The target is a bacterial branched-chain amino acid aminotransferase.

Target sequence: MTKLLETLKIVNGTAPFLEFHNERLNYARQALFNVQDTIDLKDVIQAPPQIGIYRCRVIYSETIEAVEYIPHQDRDFQSLKIVEDDNIDYEFKYHNRNDINRLVTLKGSADDILIIKKGLVTDTSIANVAFWHQDKWLTPLTPLLKGTTRARLLTEKQIFEANIRAEDLKHFSKMAIMNALIGFYTLENFKLLF

Starting nanobody, numbered sequentially along the chain: QVQLQESGGGLVQPGGSLRLSCAASGFTRSPQAMGWFRQAPGKEREFVAASSRNGGYTNYADSVKGRFTISTDNAKNTVYLQMNSLNSGDTAVYYCAANYDTVGVYIRPEYVDYWGQGTQVTVSS

Folding the sequences together gives this model.
């Protein structure tokens, strides 16, 4: 049975940008399970931790199956190992991450991986990416996962979709990573390991 | 351990000036934005000013534009608020705030990642 995961930030009892999480959750439920009702995560996230920053994990299928709160532990992300997998599929945020985790074992001394699929840059193991080019932040047109922070920043016109080829990486001097927990974070001294 | 330490508050006469500072320490990665909120007695905490880490973007509440100036010292992970032409409406506890996200999220206090303990500013005639 396919299970999906919605990952939200809880900061001092509040879930920022909940509308983007609702949109992704209800789209996935309709697409994979053909349900016609909608869920509002406001009603699912009850009694969240009132102090600090937490990762809220909502595990679901047709229905909500579990809600977990895990204290957020921030990490420095400066280096990414380039890995290739033309067959990887993570179009929905599956609870099962085995395919992603297999690629993560290849990171060596880097902080994370950057996945190339069919010659195109996609995602890190936990985040969408963006690269600075000519006064714009460019994000892959076809990421592995359409993240909620990516969706928000596209809507706000702060990032712009483009095809980003693996060979283009050497020309970028600035990059950022983004997900619900870390927001939009510029890597000041990023390093790509090929 | 993340810490935001405010200083520079105090008592001032109307028309006077104060300079607040907030030093950040204990972050695993540098916050992308730092700024200031304030809370007067019996009122909700409100946005005052914020600046991106690289200084390329700033935002001010309408009530302080032209009177307050935010600035940063990235080498010291410190943000400053120069407050000029103070009036009684500026009396509040001023809180330092830090976020890993963009400056745009600062207009909503519930989206702030880290708060300082606050420093009192009192404008009395």
């Amino acid at each position: 049975m396919t299970k999906l995961l919605e990952t939200l930030k809880i900061v001092n009892g509040t879930a920022p940008f909940l509308e983007f999480h609702n949109e992704r959750l209800n789209y996935a439920r309709q697409a994979l399970f053909n349900v016609q009702d909608t869920i509002d995560l406001k009603d699912v996230i009850q009694a969240p931790p009132q102090i600090g920053i937490y990762r809220c994990r909502v595990i679901y299928s047709e229905t909500i199956e579990a809600v977990e709160y895990i204290p957020h532990q921030d990490r420095d992300f400066q280096s990414l190992k380039i890995v290739e997998d033309d067959n990887i599929d993570y179009e929905f945020k599956y609870h099962n991450r085995n395919d992603i985790n297999r690629l993560v074992t290849l990171k060596g001394s880097a902080d994370d991986i950057l996945i190339i699929k069919k010659g195109l840059v996609t995602d890190t193991s936990i985040a969408n990416v963006a690269f600075w080019h000519q006064d714009k932040w460019l994000t892959p047109l076809t990421p592995l996962l359409k993240g909620t922070t990516r969706a928000r920043l596209l809507t706000e016109k702060q990032i712009f979709e483009a095809n980003i080829r693996a060979e283009d990486l050497k020309h970028f001097s600035k990059m950022a990573i983004m997900n619900a927990l870390i927001g939009f974070y510029t890597l000041e001294n990023f390093k790509l390991l090929f | 351990q993340v810490q935001l330490q405010e200083s520079g508050g105090g008592l001032v006469q109307p028309g006077g000036s104060l300079r607040l500072s907030c030093a950040a320490s204990g972050f695993t990665r540098s916050p992308q934005a730092m700024g200031w909120f304030r809370q007067a007695p019996g009122k909700e905490r409100e946005f005052v000013a914020a600046s991106s880490r690289n200084g390329g973007y700033t935002n001010y509440a309408d009530s302080v534009k032209g009177r307050f100036t935010i600035s940063t010292d990235n080498a010291k992970n410190t943000v400053y608020l120069q407050m000029n032409s103070l009036n009684s409406g500026d009396t509040a506890v001023y809180y330092c705030a830090a976020n890993y996200d963009t400056v745009g999220v600062y207009i909503r206090p519930e989206y702030v990642d880290y708060w300082g303990q606050g420093t009192q500013v009192t404008v009395s005639s």

Every structure and outcome here comes from computation, with no affinity measured.

## Variant 1

Y100K, T102N and Y114I, all in CDR3, came out far behind the starting design in the prediction. The binder's Y100 had packed against and hydrogen-bonded to target D74, Y114 had rested on target I53, and T102 had only grazed target F184. The variant had no reliable pose, so the loss could not be traced to one edit, although removing two aromatic rings from the interface was a plausible cause.

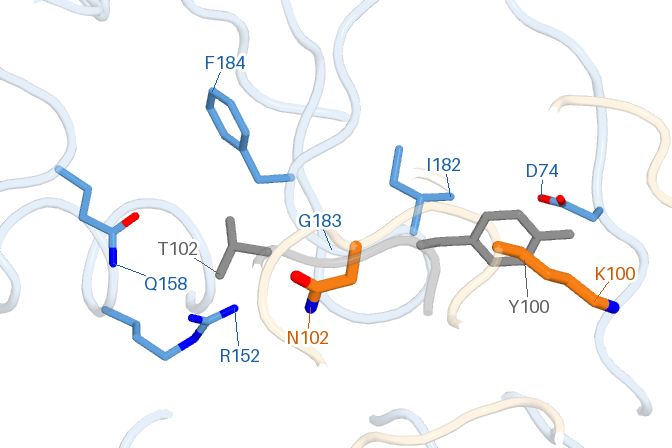
Y100K and T102N laid onto the earlier pose, with old side chains gray, new ones orange, and target residues including D74 and F184 blue. Here and below, any dashes link polar atoms that lie close in one sampled model; the discussion ignores those that don't recur across predictions.

## Variant 2

T102F and V105P were predicted to be beneficial, and the pair became part of the incumbent. Where threonine had hardly reached the target, F102 packed against its L153, Q158 and F184, a largely nonpolar patch suited to a bigger hydrophobic side chain. P105 gave up valine's contact with target F17.

In CDR1, R29 gained a hydrogen bond to the backbone of target I182, while Q32 moved from target Y185 to F184 and hydrogen-bonded to T186. Filling the patch was the likelier source of the gain, but proline may also have helped by stiffening the loop.

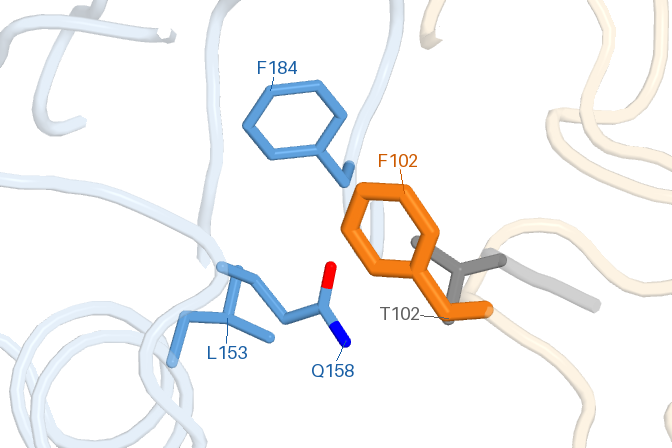
T102F with target L153, Q158 and F184.

## Variant 3

With G55R, F102R and D113S, the nanobody was far less likely to bind, by the model, and no dependable pose emerged. Arginine at 102 put a charge where phenylalanine had covered the nonpolar patch, and serine could not keep D113's salt bridge to target K9. G55, in CDR2, had lain at the edge of target W137. Any of these edits could have contributed.

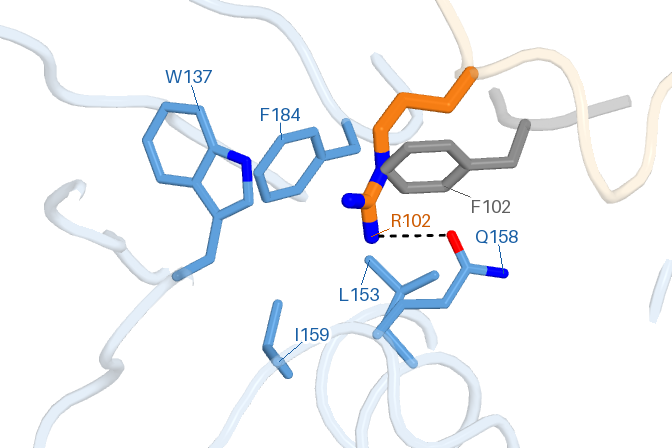
F102R with target W137, L153, Q158, I159 and F184.

## Variant 4

Y114V alone was predicted to be severely damaging. The tyrosine had packed on target I53, and without it the complex could not be placed with confidence. Valine is hydrophobic too, so the position seemed to need more than that, perhaps the ring's reach or its support of the CDR3 base. Y114I in the first variant fitted the same reading.

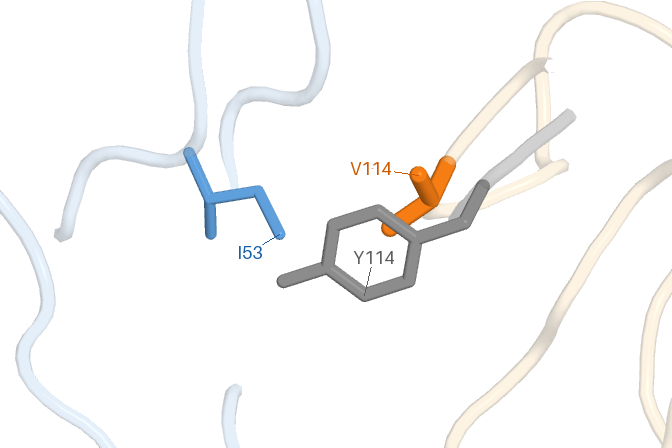
Y114V beside target I53.

## Variant 5

F102L with D113A scored below the incumbent. Leucine still packed on target L153 and F184, though no longer on Q158. Alanine lost both the salt bridge to target K9 and the packing on I53, leaving only glancing contacts. New hydrogen bonds from the binder's Q32 and N54 to target T186 did not compensate. The missing charge pair was a reasonable suspect, but the two edits were not separated.

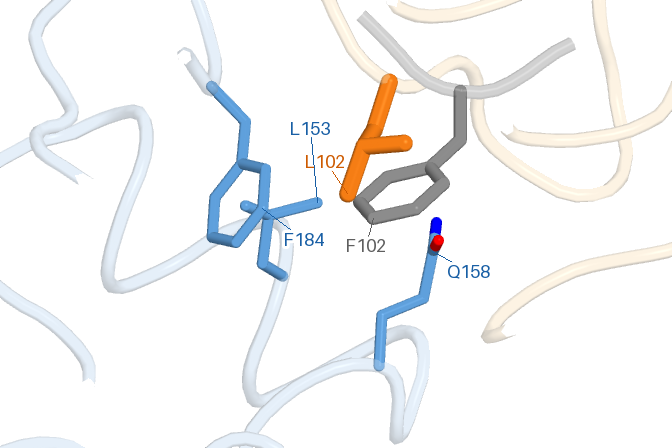
F102L with target L153, Q158 and F184.

## Variant 6

Y100L and F102Y together were predicted to be strongly deleterious. Leucine lacked the hydroxyl that Y100 could offer target D74, while tyrosine at 102 brought a hydroxyl to the mostly nonpolar patch. Y100 had also made a backbone hydrogen bond with target F184, which depends on how the loop sits. Without a trustworthy pose, these explanations remained inferences.

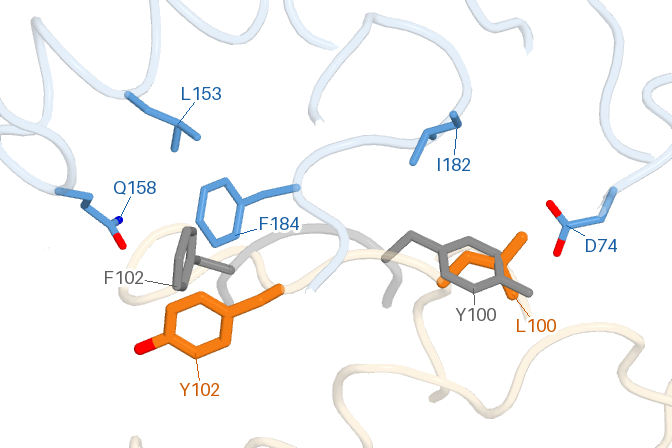
F102Y and Y100L with target D74, L153, Q158, I182 and F184.

## Variant 7

The combination of R29K, Y100G and V112A fell far behind in the prediction and gave no convincing pose. R29 had formed a salt bridge with target D74, packed on I182 and Y185, and hydrogen-bonded to the I182 backbone. Lysine keeps the charge but lacks the flat guanidinium that can serve several partners at once. Glycine at 100 removed a ring and probably loosened CDR3, whereas V112 had merely brushed target V11.

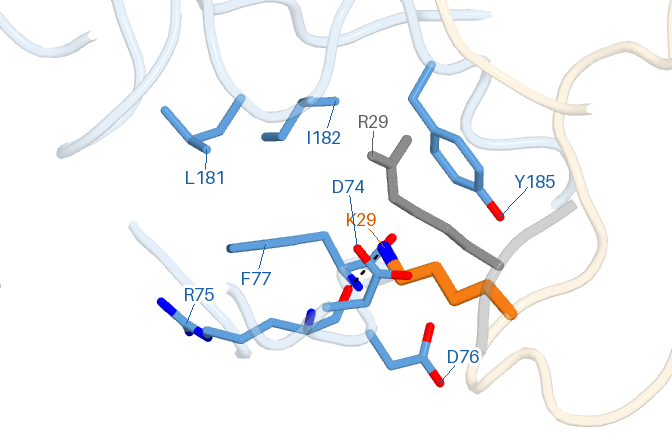
R29K with target residues including D74, I182 and Y185.

## Variant 8

R29N, F102G and D113S scored far below the incumbent. Together they removed the charges that had paired with target D74 and K9, along with the side chain covering L153 and F184. No reliable pose was found, which was unsurprising with anchors lost at separate sites.

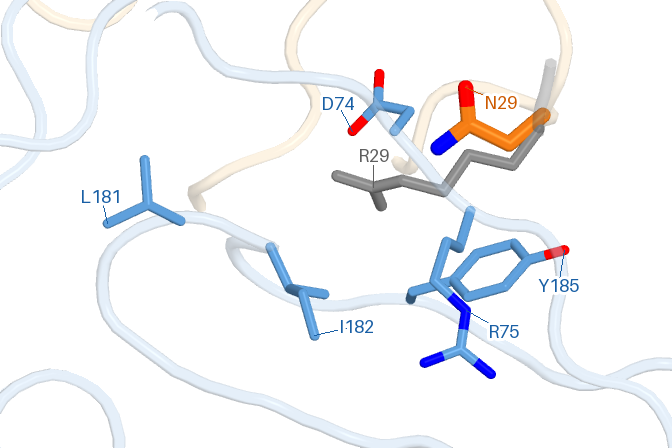
R29N laid onto the earlier pose, with target residues including D74, I182 and Y185.

## Variant 9

S30P, N54D and F102L were predicted to be advantageous, and all three were carried forward. In CDR2, D54 traded asparagine's contacts with target K174, T186 and E188 for a salt bridge to K174, a natural partner for a carboxylate. L102 packed on target L153, Q158 and F184 as phenylalanine had. P30 remained peripheral, near target Y185, and may have steadied CDR1.

The binder's Q32 gained a hydrogen bond to the target T186 backbone, while R29 stopped packing on I182 and Y100 let go of D74. No edit could be credited alone, but leucine was evidently acceptable at 102, which cast more suspicion on D113A in variant 5.

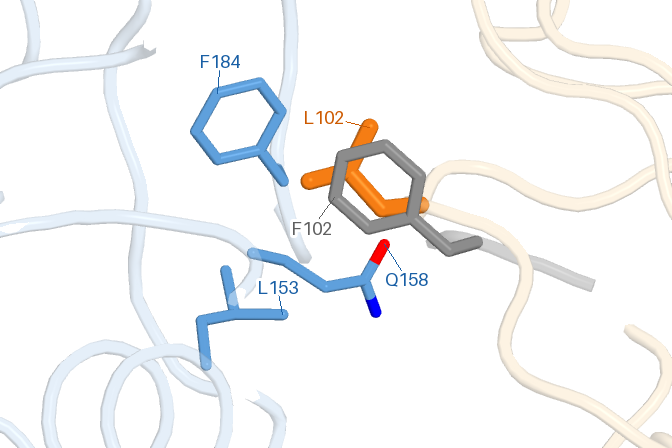
F102L against target L153, Q158 and F184.

## Variant 10

D101E, E110I and Y114L left the nanobody much less likely to bind, by the model. D101 had formed a salt bridge with target R152, E110 had packed on target T14, and Y114 on target I53. There was no credible pose to inspect, but an aliphatic replacement for Y114 had again accompanied a large loss.

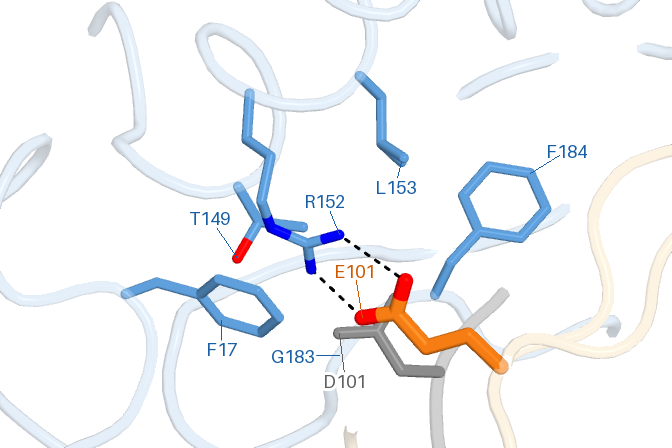
D101E with target residues including R152, G183 and F184.

## Variant 11

R29Y with Y100V came out behind in the prediction, and the nanobody docked differently. R29's salt bridge to target D74 and Y100's backbone hydrogen bond with F184 were gone. Y29 instead hydrogen-bonded to target K3 and E65 and packed on K3, I59 and H95, while V100 lay against target R57 and I70. The move suggested that one or both original residues had helped specify the site.

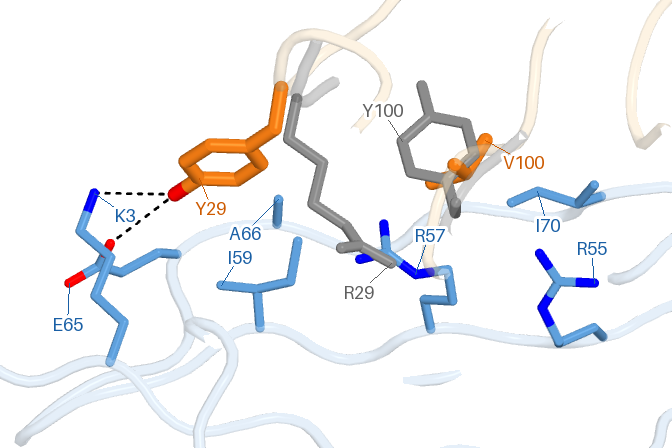
R29Y and Y100V, with the old binder laid onto the new pose, near target K3, R57, I59, E65 and I70.

## Variant 12

Y57W, D101E and Y111V were predicted to be highly damaging. W57, in CDR2, made no lasting contact where tyrosine had skimmed target Q158. E101 kept the salt bridge to target R152 and added packing on G183 and F184. V111 still touched target P16 and F17, but lost tyrosine's packing on T14 and its hydrogen bond to the F17 backbone.

The backbone bond with target F184 passed from the binder's Y100 to L102. Y100 returned to target D74, and L102 left L153 and Q158. The longer acid or the missing ring may have shifted CDR3, so keeping a salt bridge did not ensure that the surrounding fit survived.

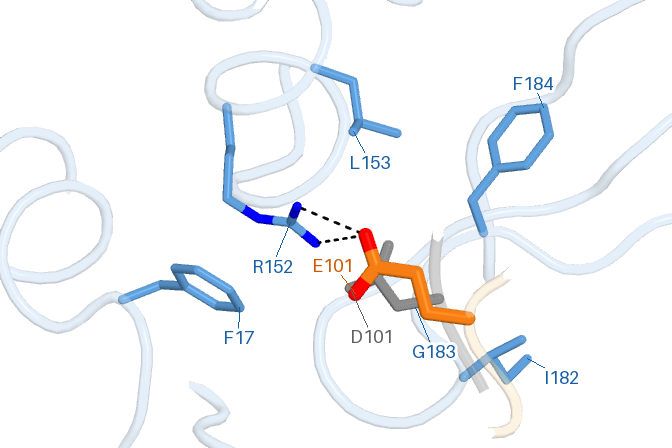
D101E with target residues including R152, L153 and F184.

## Variant 13

E110Q and V112H scored far below the incumbent, with no well-defined pose. E110 had packed on target T14, and V112 had scarcely met target V11. Such modest contacts did not explain the size of the loss; the lost charge or the bulkier histidine might have disturbed the loop itself.

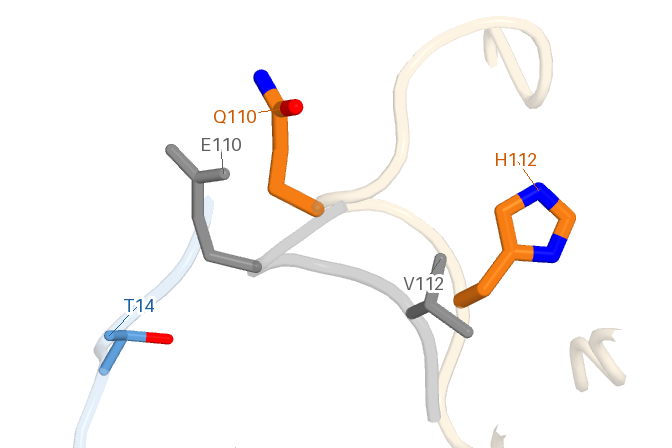
E110Q and V112H near target T14.

## Variant 14

G104N on its own came out ahead in the prediction and joined the incumbent. Glycine had lightly touched target Q158, and asparagine just reached both E156 and Q158. A small amide suits such a polar rim, but no new hydrogen bond appeared, and the contacts left the gain largely unexplained.

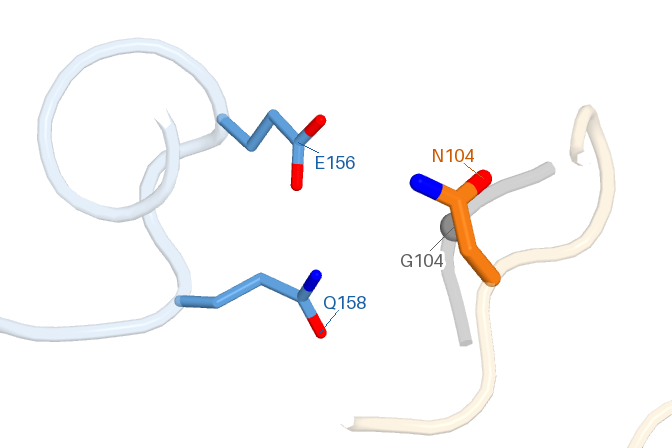
G104N near target E156 and Q158.

## Variant 15

P30V with E110D was predicted to be markedly deleterious. V30 grazed target Y185 as proline had, and D110 still packed on target T14. The contacts therefore offered no explanation, though a looser CDR1 or a shorter acid at 110 could have mattered.

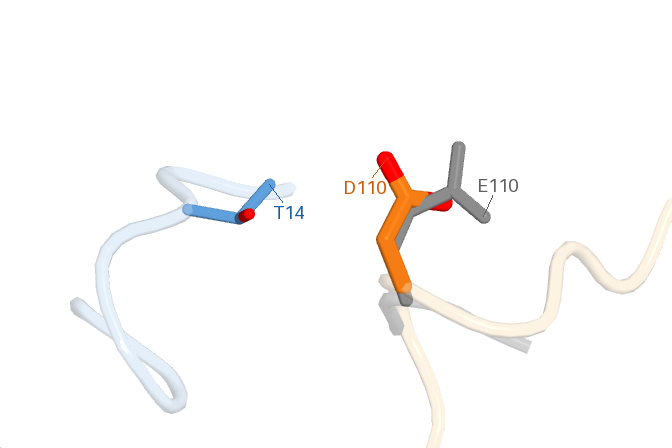
E110D beside target T14.

## Variant 16

Q32V, D54G and E110R made binding far less likely, by the model, and yielded no reliable pose. Q32 had packed on target F184 and hydrogen-bonded to both the side chain and backbone of T186, polar work that valine's side chain cannot do. Glycine removed D54's salt bridge to target K174, and arginine reversed the charge beside target T14.

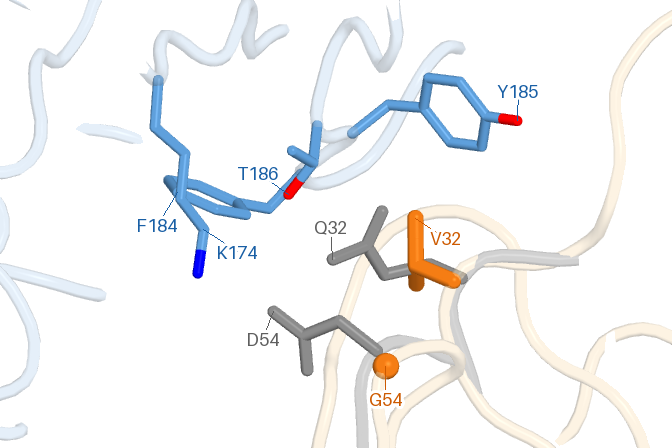
Q32V and D54G laid onto the earlier pose, with target K174, F184, Y185 and T186.

## What the target wants

The best design was variant 14, carrying S30P, N54D, T102L, G104N and V105P. It had a confidently modelled interface and came out far ahead of the starting nanobody in the prediction.

Final sequence: QVQLQESGGGLVQPGGSLRLSCAASGFTRPPQAMGWFRQAPGKEREFVAASSRDGGYTNYADSVKGRFTISTDNAKNTVYLQMNSLNSGDTAVYYCAANYDLVNPYIRPEYVDYWGQGTQVTVSS

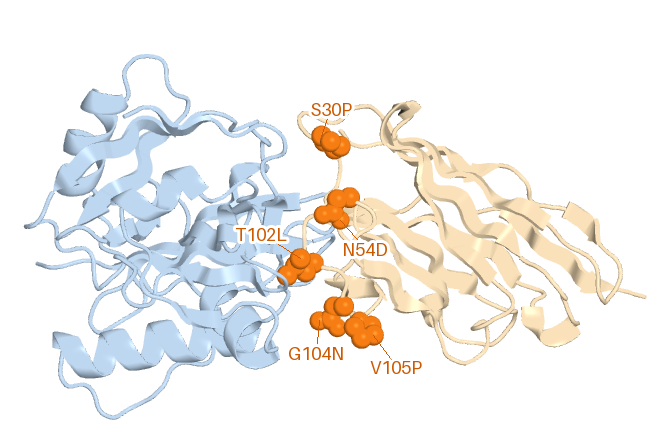
The final complex, with the target pale blue, the binder pale orange, and side chains that differ from the start as orange spheres.

The predictions favored a hydrophobic side chain at binder position 102, leucine or phenylalanine, on target L153, Q158 and F184. Around it they favored complementary charges, with the binder's R29 facing target D74, R53 facing E188, D54 facing K174, D101 facing R152 and D113 facing K9. Binder Q32 supplied an amide for target T186, and asparagine was preferred to glycine at 104.

They also favored keeping the binder's tyrosines: Y114 on target I53, Y111 on T14, P16 and F17, and Y100 with its backbone bonded to F184. The clearest thing to avoid was shrinking Y114. Variants that put a polar residue or glycine at 102, or replaced R29, Y100, D101, E110 or D113, also fell behind, even with conservative substitutions, though those edits always came in combination and their individual costs remained uncertain.